A binder at this site must cover a broad, largely hydrophobic helical surface while accommodating the charged and polar side chains at its edges. Burying carbon is favorable only if the shapes agree, and a polar group that gives up its water needs a partner in return. The target is a restriction endonuclease, or possibly one domain of it, and the binder is a 65-residue helical miniprotein. All structures and binding effects here are computed, not measured, and may be mistaken.

Target sequence: MTTPAPDGKPWYWEGHVQATLVRWLAARHYSVVSAADTASREAGIDVMAVAPDGQELWVSAKGFPEKSRCPQARHWFAGALFDLVFYRSQRADVRLALALPAGFPTYHGLLARVGWLKASLPFTVFWVADDGSVSEE

Starting binder sequence: MSEDELDDILYDKDEVEYIIEILGKFFPDPKEIFYEKYKKNHKDYISENDFLEIMLEALIEFGKQ

Computed backbone of the complex, before any changes:
């Protein structure tokens, strides 16, 4: 059973997914350069961080929709992939990642069907869970 | 439903070509798959929602090969 946060948004709302990832990165000694409190999402990067070894990390974060779930999730997933393509076109040497809420079959299934893309456009997926844990694939 | 009419972002032909050029850096012949679905459409623009759906379909179809 997931408990809504005080702002009335579920744990899988994009803002919560992003905030959880930021906390997880900070706990692992990333220097988070841009995150949720900067709030600009025009053409900018959702999360920018620098790993302890100096590697830059650019992340596109998406939540899971409360309504029109599968069609809307499909659209958000496509947008996240496009963000990574666009990020790579701007910088050749940054590490790319998606941040997605864990446990929604739609996202796991879509990722499996486009997994071949990682050979030419390498990216990590951060699966953010309702208990605040994060796993990588 | 009016999602196609109410998409906030429309891409013109030059923007679509630019995006397809970027995609072509990551997999071969995105133009062929992309334009097969839209080759009869010579409109001046496409909605972001429609473009992203076509892109995702092309990526999934390529992965089946």
């Amino acid at each position: 059973m997931t408990t809504p946060a005080p702002d009335g948004k579920p744990w899988y709302w994009e803002g919560h997914v992003q905030a959880t990832l930021v906390r997880w990165l900070a706990a692992r000694h990333y220097s988070v350069v841009s995150a949720a409190d900067t709030a600009s999402r025009e053409a900018g990067i959702d999360v920018m961080a620098v790993a302890p070894d100096g590697q830059e990390l650019w992340v596109s974060a998406k939540g899971f929709p409360e309504k029109s779930r599968c069609p809307q999730a499909r659209h958000w997933f496509a947008g996240a992939l496009f963000d990574l393509v666009f990020y790579r076109s701007q910088r050749a040497d940054v590490r790319l990642a998606l941040a997605l809420p864990a446990g929604f079959p739609t996202y796991h299934g879509l990722l499996a069907r486009v997994g071949w893309l990682k050979a030419s456009l390498p990216f990590t997926v951060f699966w953010v869970a309702d208990d605040g844990s994060v796993s990588e694939e | 439903m009016s999602e196609d009419e109410l998409d906030d972002i429309l891409y013109d032909k030059d923007e679509v070509e630019y995006i397809i050029e970027i995609l072509g850096k990551f997999f071969p012949d995105p133009k062929e798959i992309f334009y097969e679905k839209y080759k009869k459409n010579h409109k001046d623009y496409i909605s972001e929602n429609d473009f992203l759906e076509i892109m995702l379909e092309a990526l999934i179809e390529f992965g089946k090969q």

The binder's first helix lies against target Phe82, Val85 and Arg88, and the following loop reaches target Trp116. Its third helix runs from target His75 and Arg74, across Ala78, to Arg113 and Trp116. Each mutant is made from the working design, the best binder so far, and compared with it.

The mutant p.Ser2Asn/p.Leu59Phe is predicted to be a stronger binder. Position 2 has no steady contact with either side chain. In the third helix, Leu59 rests against target Trp116 and makes a backbone hydrogen bond to it. Phe59 keeps both interactions and also reaches target Leu81 and Leu117. Fuller occupation of this hydrophobic recess is the likely cause, although the mutations are not tested separately. Both enter the working design.

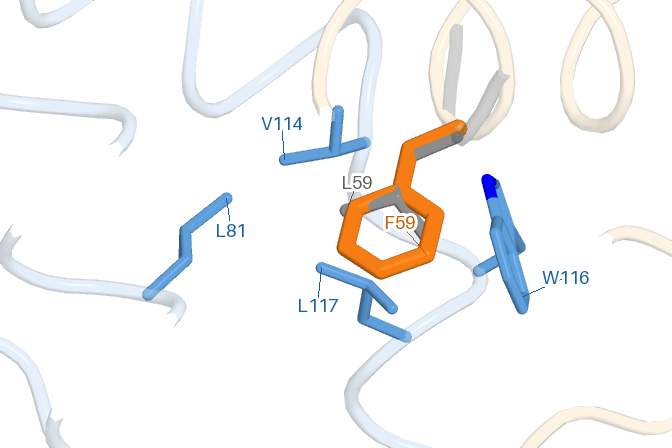
The p.Leu59Phe site with target Leu81, Val114, Trp116 and Leu117, showing the old side chain in gray, the new one in orange and target residues in blue. The close-ups each come from a single predicted structure, whose polar contacts are dashed; a bond that most other predictions lack is treated as absent in the text.

With p.Leu56Tyr, the binder is expected to bind less tightly. Leu56, one turn away, fits against target Arg74, Phe77 and Ala78. The tyrosine mutant cannot be placed reliably, so crowding by its long, rigid ring is only a plausible explanation. Leucine stays.

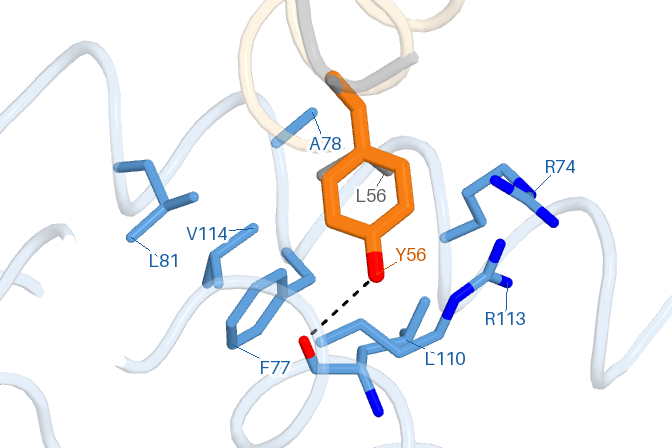
The p.Leu56Tyr site with target Arg74, Phe77, Ala78 and Leu81.

Relative to the working design, p.Phe26Tyr/p.Asn49Arg produces tighter predicted binding. Tyr26, in the first helix, preserves the phenylalanine's contacts with target Val85 and Arg88 and adds Ser89, a polar neighborhood suited to a hydroxyl. In the third helix, Asn49 only grazes target His75, whereas the longer Arg49 lies against it and hydrogen-bonds to Gln72. Either could contribute, and both are kept.

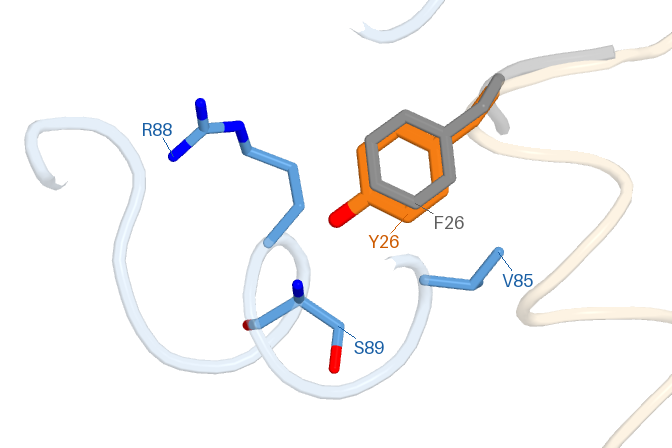
The p.Phe26Tyr site with target Val85, Arg88 and Ser89.

The p.Ile22Thr variant loses predicted affinity. Ile22, in the first helix, meets target Phe86, but the smaller, polar threonine merely brushes Ser89. Binder Phe59 also loses touch with target Leu81. The loss of hydrophobic contact probably explains the result, and the mutation is dropped.

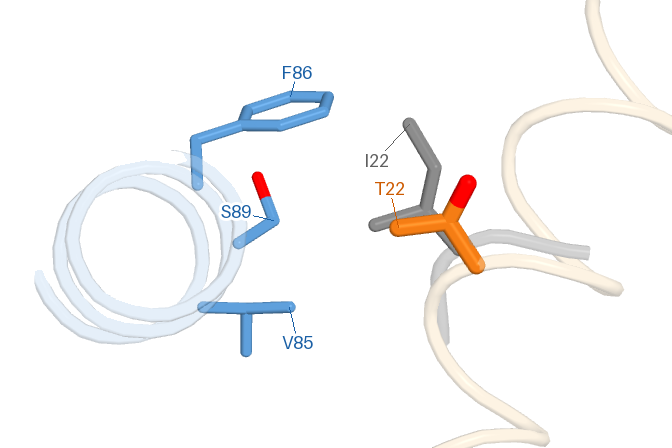
The p.Ile22Thr site with target Val85, Phe86 and Ser89.

The pair p.Leu52Ile/p.Phe59Val leaves a much weaker binder in the prediction. Leu52 covers target Ala78, Gly79 and Phe82, and isoleucine trades Gly79 for His75. Val59 retains its interactions with target Trp116 and touches Val114, but no longer reaches Leu81 or Leu117. Contacts elsewhere rearrange in both directions. An underfilled recess may be responsible, as may placing two β-branched residues, which favor helices less, in the third helix. Neither is kept.

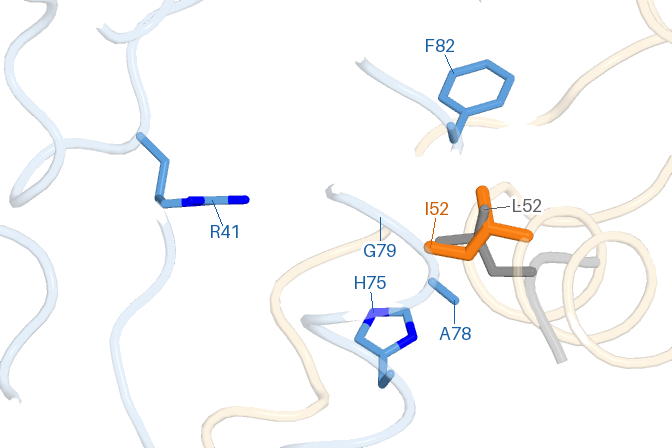
The p.Leu52Ile site with target His75, Ala78, Gly79 and Phe82.

With p.Pro30Tyr/p.Glu53Gln, the binder is expected to bind far less tightly. Pro30, in the second helix, touches target Trp116, and Glu53, in the third, forms a salt bridge with target Arg74. Neither replacement holds a steady contact, and the backbone hydrogen bond from binder Phe59 to Trp116 disappears. The cost cannot be divided between the lost charge and the lost proline, and both original residues remain.

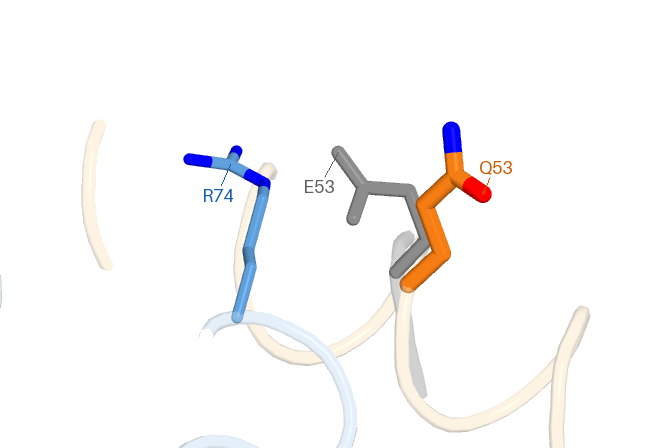
The p.Glu53Gln site with target Arg74.

Against the working design, p.Gly63Thr produces much looser predicted binding. Gly63, near the end of the third helix, makes only glancing contact with target Arg113 and Trp116. Threonine presses against both and hydrogen-bonds to Trp116 and the Arg113 backbone, so the contact pattern does not explain the loss. Perhaps the close approach leaves too little room for a branched side chain. Glycine is retained.

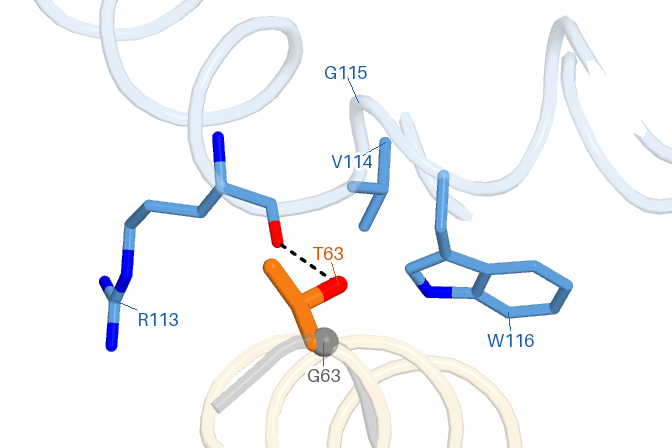
The p.Gly63Thr site with target Arg113, Val114, Gly115 and Trp116.

The p.Lys64Glu variant gains predicted affinity. Lys64, at the tip of the third helix, has no steady partner, whereas glutamate forms a salt bridge with target Arg113. Since this is the only mutation, the gain belongs to it, most likely because a like charge near the arginine becomes a complementary one. Glu64 joins the working design.

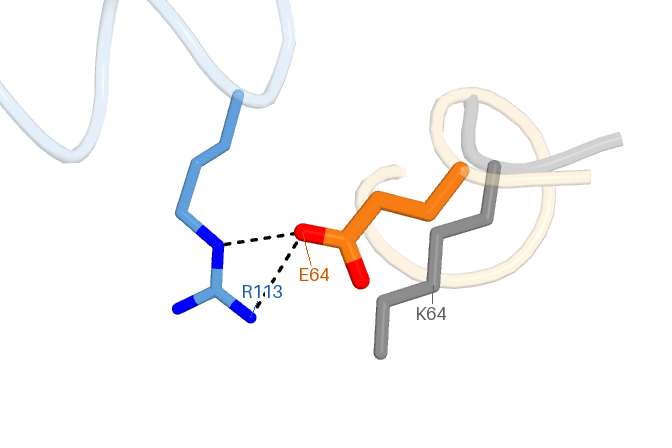
The p.Lys64Glu site with target Arg113.

The combination p.Arg49Tyr/p.Glu64Thr is predicted to leave a weaker binder. Tyr49 still lies against target His75 but lacks the arginine's hydrogen bond to Gln72, and neutral Thr64 gives up the salt bridge to target Arg113. Binder Leu52 gains contact with His75, while Glu53 fits less closely against target Arg74. The result agrees with the value of Glu64 without isolating it, and both mutations are discarded.

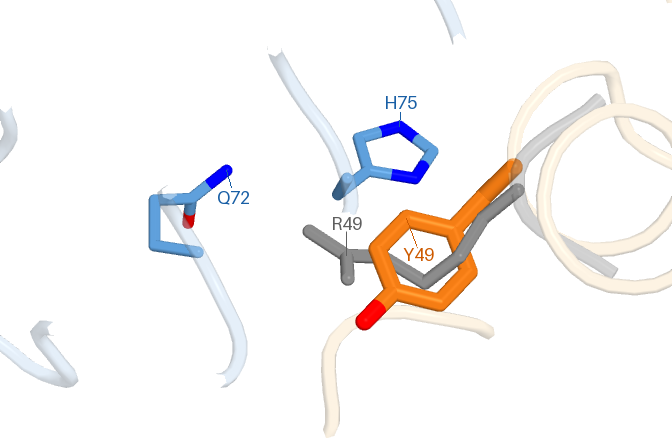
The p.Arg49Tyr site with target Gln72 and His75.

With p.Phe27Ile/p.Glu53Trp, the binder is expected to bind about as tightly. Phe27, in the loop, spans target Val85, Trp116, Leu117, Ser120 and Leu121. Isoleucine keeps only Trp116, although binder Tyr26 takes over Leu117 and Ser120. Trp53 replaces the salt bridge with a ring laid against target Pro71 and Arg74. Gains and losses may cancel, so that salt bridge seems replaceable in this setting. The working design is unchanged.

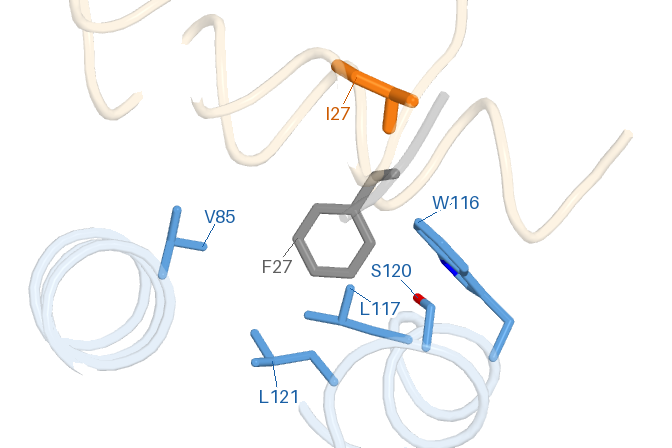
The p.Phe27Ile site with target Val85, Trp116, Leu117, Ser120 and Leu121.

Compared with the working design, p.Ile19Leu/p.Phe34Leu produces tighter binding in the model. In the first helix, Ile19 touches target Phe82, while leucine, branching farther from the backbone, also reaches Phe86. Position 34, in the second helix, makes no steady target contact before or after. Better coverage of the aromatic patch is a reasonable inference, though an effect within the binder's fold remains possible. Both are carried forward.

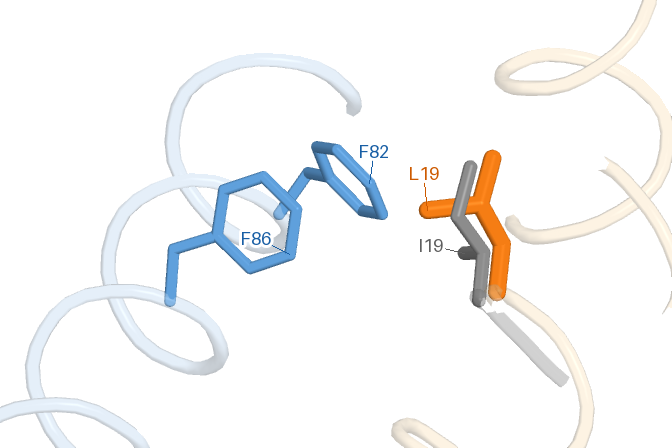
The p.Ile19Leu site with target Phe82 and Phe86.

The p.Glu3Phe/p.Asp4Lys/p.Ile22Leu/p.Phe62Val variant gains affinity in the prediction. In the N-terminal loop, Phe3 loses the glutamate's contact with target Trp76, and Lys4 comes just within reach of target Glu42, where aspartate had no partner. Leu22 settles against target Val85, whereas isoleucine by now only skims Val85 and Phe86. Val62 touches target Trp116 as phenylalanine did, and the hydrogen bond from binder Arg49 to target Gln72 reappears. No single mutation can be credited, and all four are adopted.

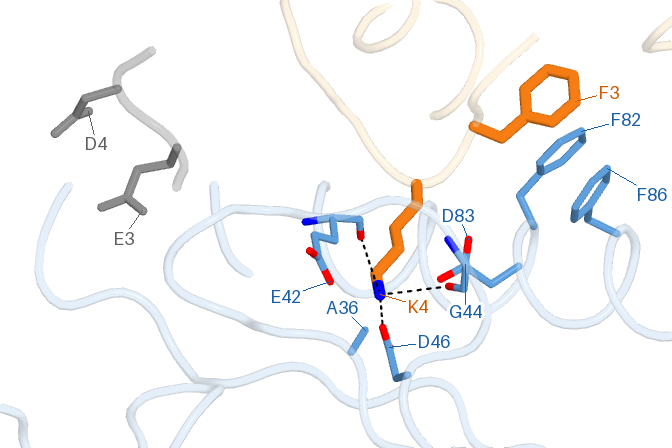
The p.Asp4Lys and p.Glu3Phe sites with target Glu42, Asp46, Phe82 and Phe86, the old binder laid onto the new pose.

The mutation p.Leu23Val leaves an about equally good binder, as modelled. Leu23, in the first helix, touches target Phe82 and Val85, and the shorter valine keeps only Phe82. Binder Tyr26 regains target Ser89. With its neighbors still covering Val85, this position apparently tolerates a smaller hydrophobic residue. Leucine stays.

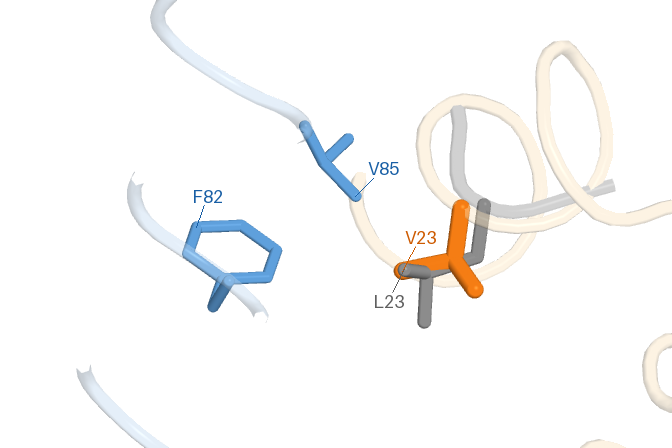
The p.Leu23Val site with target Phe82 and Val85.

With p.Phe27Ala/p.Leu56Ile, the binder is expected to bind less tightly. Ala27 abandons the ring's contacts with target Trp116, Leu117, Ser120 and Leu121, and Ile56 keeps target Phe77 and Ala78 but loses Arg74. The pose shifts, drawing binder Leu22 and Leu23 off the target and bringing binder Glu15 and Tyr18 onto it. Position 27 may need some bulk to anchor the loop, although Ile56 could share the blame. Neither is kept.

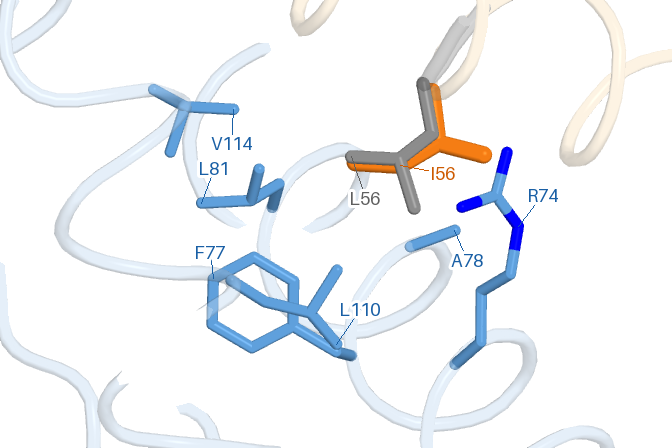
The p.Leu56Ile site with target Arg74, Phe77, Ala78 and Leu81.

Measured against the working design only by prediction, p.Glu57Asp produces roughly equivalent binding. Glu57, in the third helix, lies at the limit of contact with target Arg74, and aspartate forms a salt bridge with it. Binder Glu53 meanwhile loses its close fit against the same arginine, which may offset the new pairing. The mutation is not adopted.

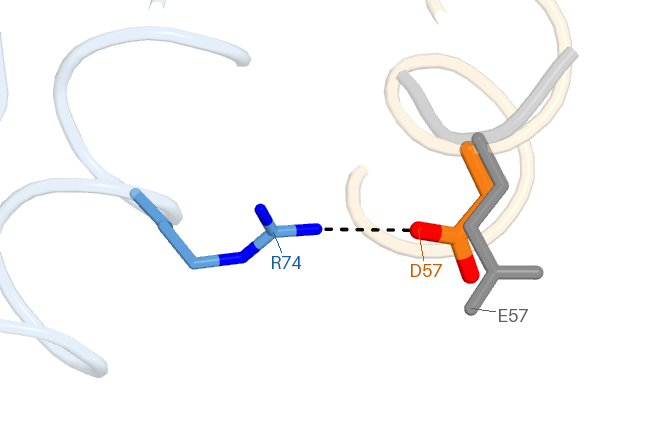
The p.Glu57Asp site with target Arg74.

The p.Asp7Asn/p.Ile60Val variant essentially keeps its predicted affinity. Position 7 has no steady target contact in either form, and Val60, in the third helix, rests against target Arg113 as isoleucine does. The extra carbon seems to add little, and the working design stands.

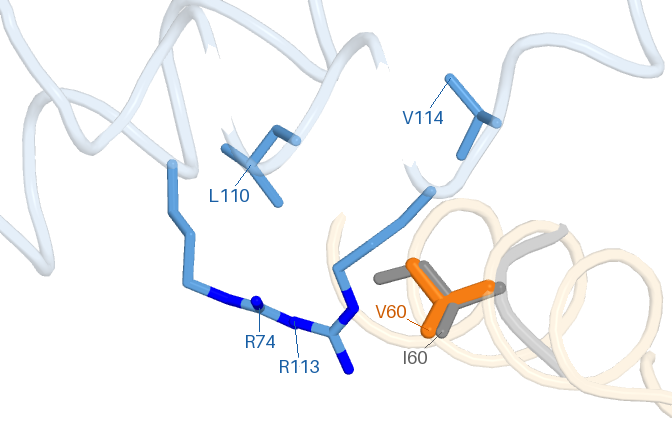
The p.Ile60Val site with target Arg74, Leu110, Arg113 and Val114.

The pair p.Arg49Tyr/p.Leu56Glu leaves a binder predicted to be far weaker. Tyr49 again keeps target His75 and loses Gln72. Glu56 forms a salt bridge with target Arg74 but surrenders the leucine's contacts with Phe77 and Ala78, and binder Glu53 loses its own bridge to that arginine. One ion pair thus replaces another, probably at the price of putting a charge on hydrophobic surface, though Tyr49 may add to the loss. Both are rejected.

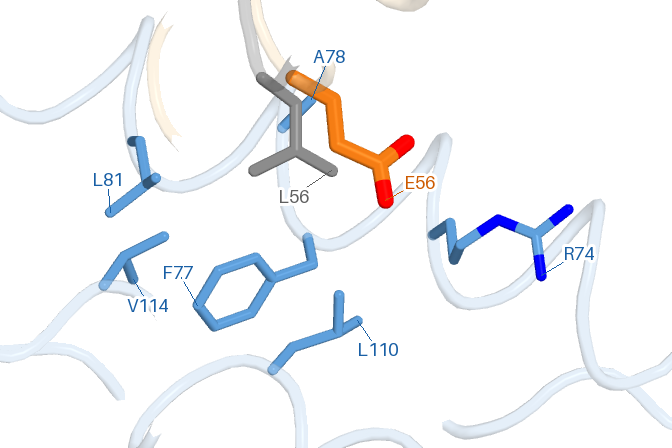
The p.Leu56Glu site with target Arg74, Phe77, Ala78 and Leu81.

With p.Phe3Leu/p.Arg49Gln, the binder is expected to bind about as tightly. Neither residue at position 3 holds a steady contact. Gln49 stays against target His75 without the hydrogen bond to Gln72, which suggests that this bond contributes little and that its absence alone does not explain the Tyr49 mutants. The working design is retained.

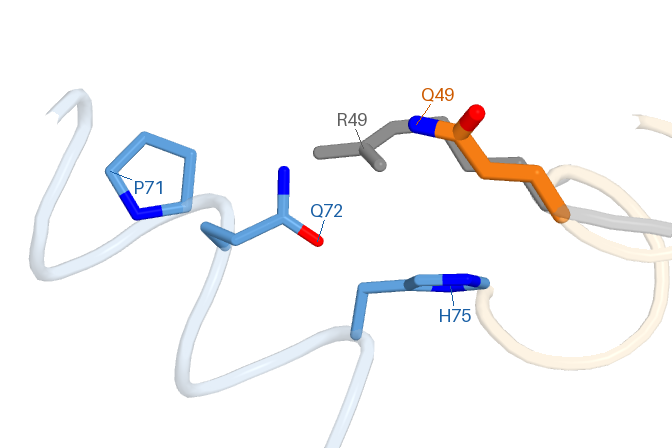
The p.Arg49Gln site with target Pro71, Gln72 and His75.

Relative to the working design, p.Leu22Asp/p.Phe59Gln produces far looser predicted binding. Polar groups replace the leucine against target Val85 and the phenylalanine among target Leu81, Trp116 and Leu117. No dependable pose emerges, so the new contacts are unknown. Both positions probably need nonpolar side chains, as the earlier mutants suggest, and neither mutation is kept.

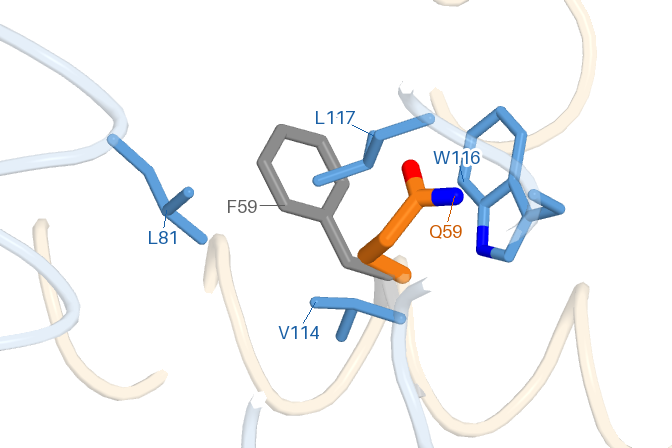
The p.Phe59Gln site with target Leu81, Val114, Trp116 and Leu117, the variant laid onto the earlier design's pose.

The best design overall carries p.Ser2Asn/p.Glu3Phe/p.Asp4Lys/p.Ile19Leu/p.Ile22Leu/p.Phe26Tyr/p.Phe34Leu/p.Asn49Arg/p.Leu59Phe/p.Phe62Val/p.Lys64Glu. It is predicted to bind far better than the starting binder, and its interface is modelled with confidence.

Final binder sequence: MNFKELDDILYDKDEVEYLIELLGKYFPDPKEILYEKYKKNHKDYISERDFLEIMLEAFIEVGEQ

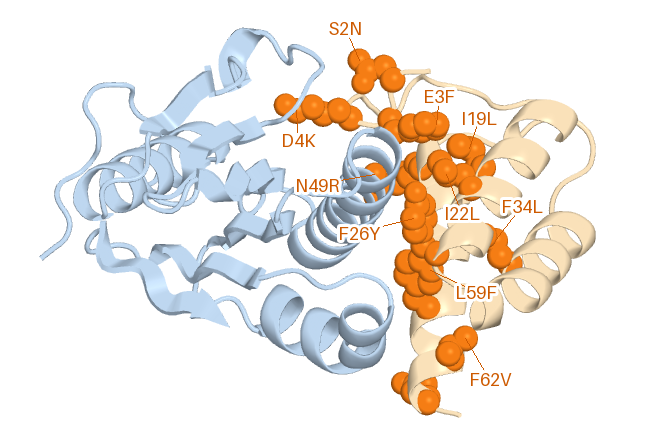
The whole final complex, with the target in pale blue, the binder in pale orange and side chains that differ from the start as orange spheres.

For this target, the predictions favor a continuous, closely fitted hydrophobic face. Binder Phe59 fills the recess among target Leu81, Trp116 and Leu117, with a large nonpolar residue at 27 and Pro30 also meeting Trp116. Leu52, Met55 and Leu56 cover the surface around target Ala78, while leucines at 19, 22 and 23 and Tyr26 follow the target helix from Phe82 to Arg88. Valine appears sufficient at binder positions 23, 60 and 62.

At the rim, the predictions favor acidic residues facing the target's arginines, most clearly Glu64 opposite Arg113. Glu53 pairs with target Arg74, though tryptophan is tolerated there in one combination, and binder position 49 accepts arginine or glutamine beside target His75. They disfavor tyrosine at 56 and threonine at 22 or in place of Gly63. Less certainly, because other mutations accompany them, they also disfavor a charge at 22 or 56, a small or polar residue at 59, and alanine at 27. A new hydrogen bond or salt bridge is not worth pursuing where it crowds the interface or displaces hydrophobic contact.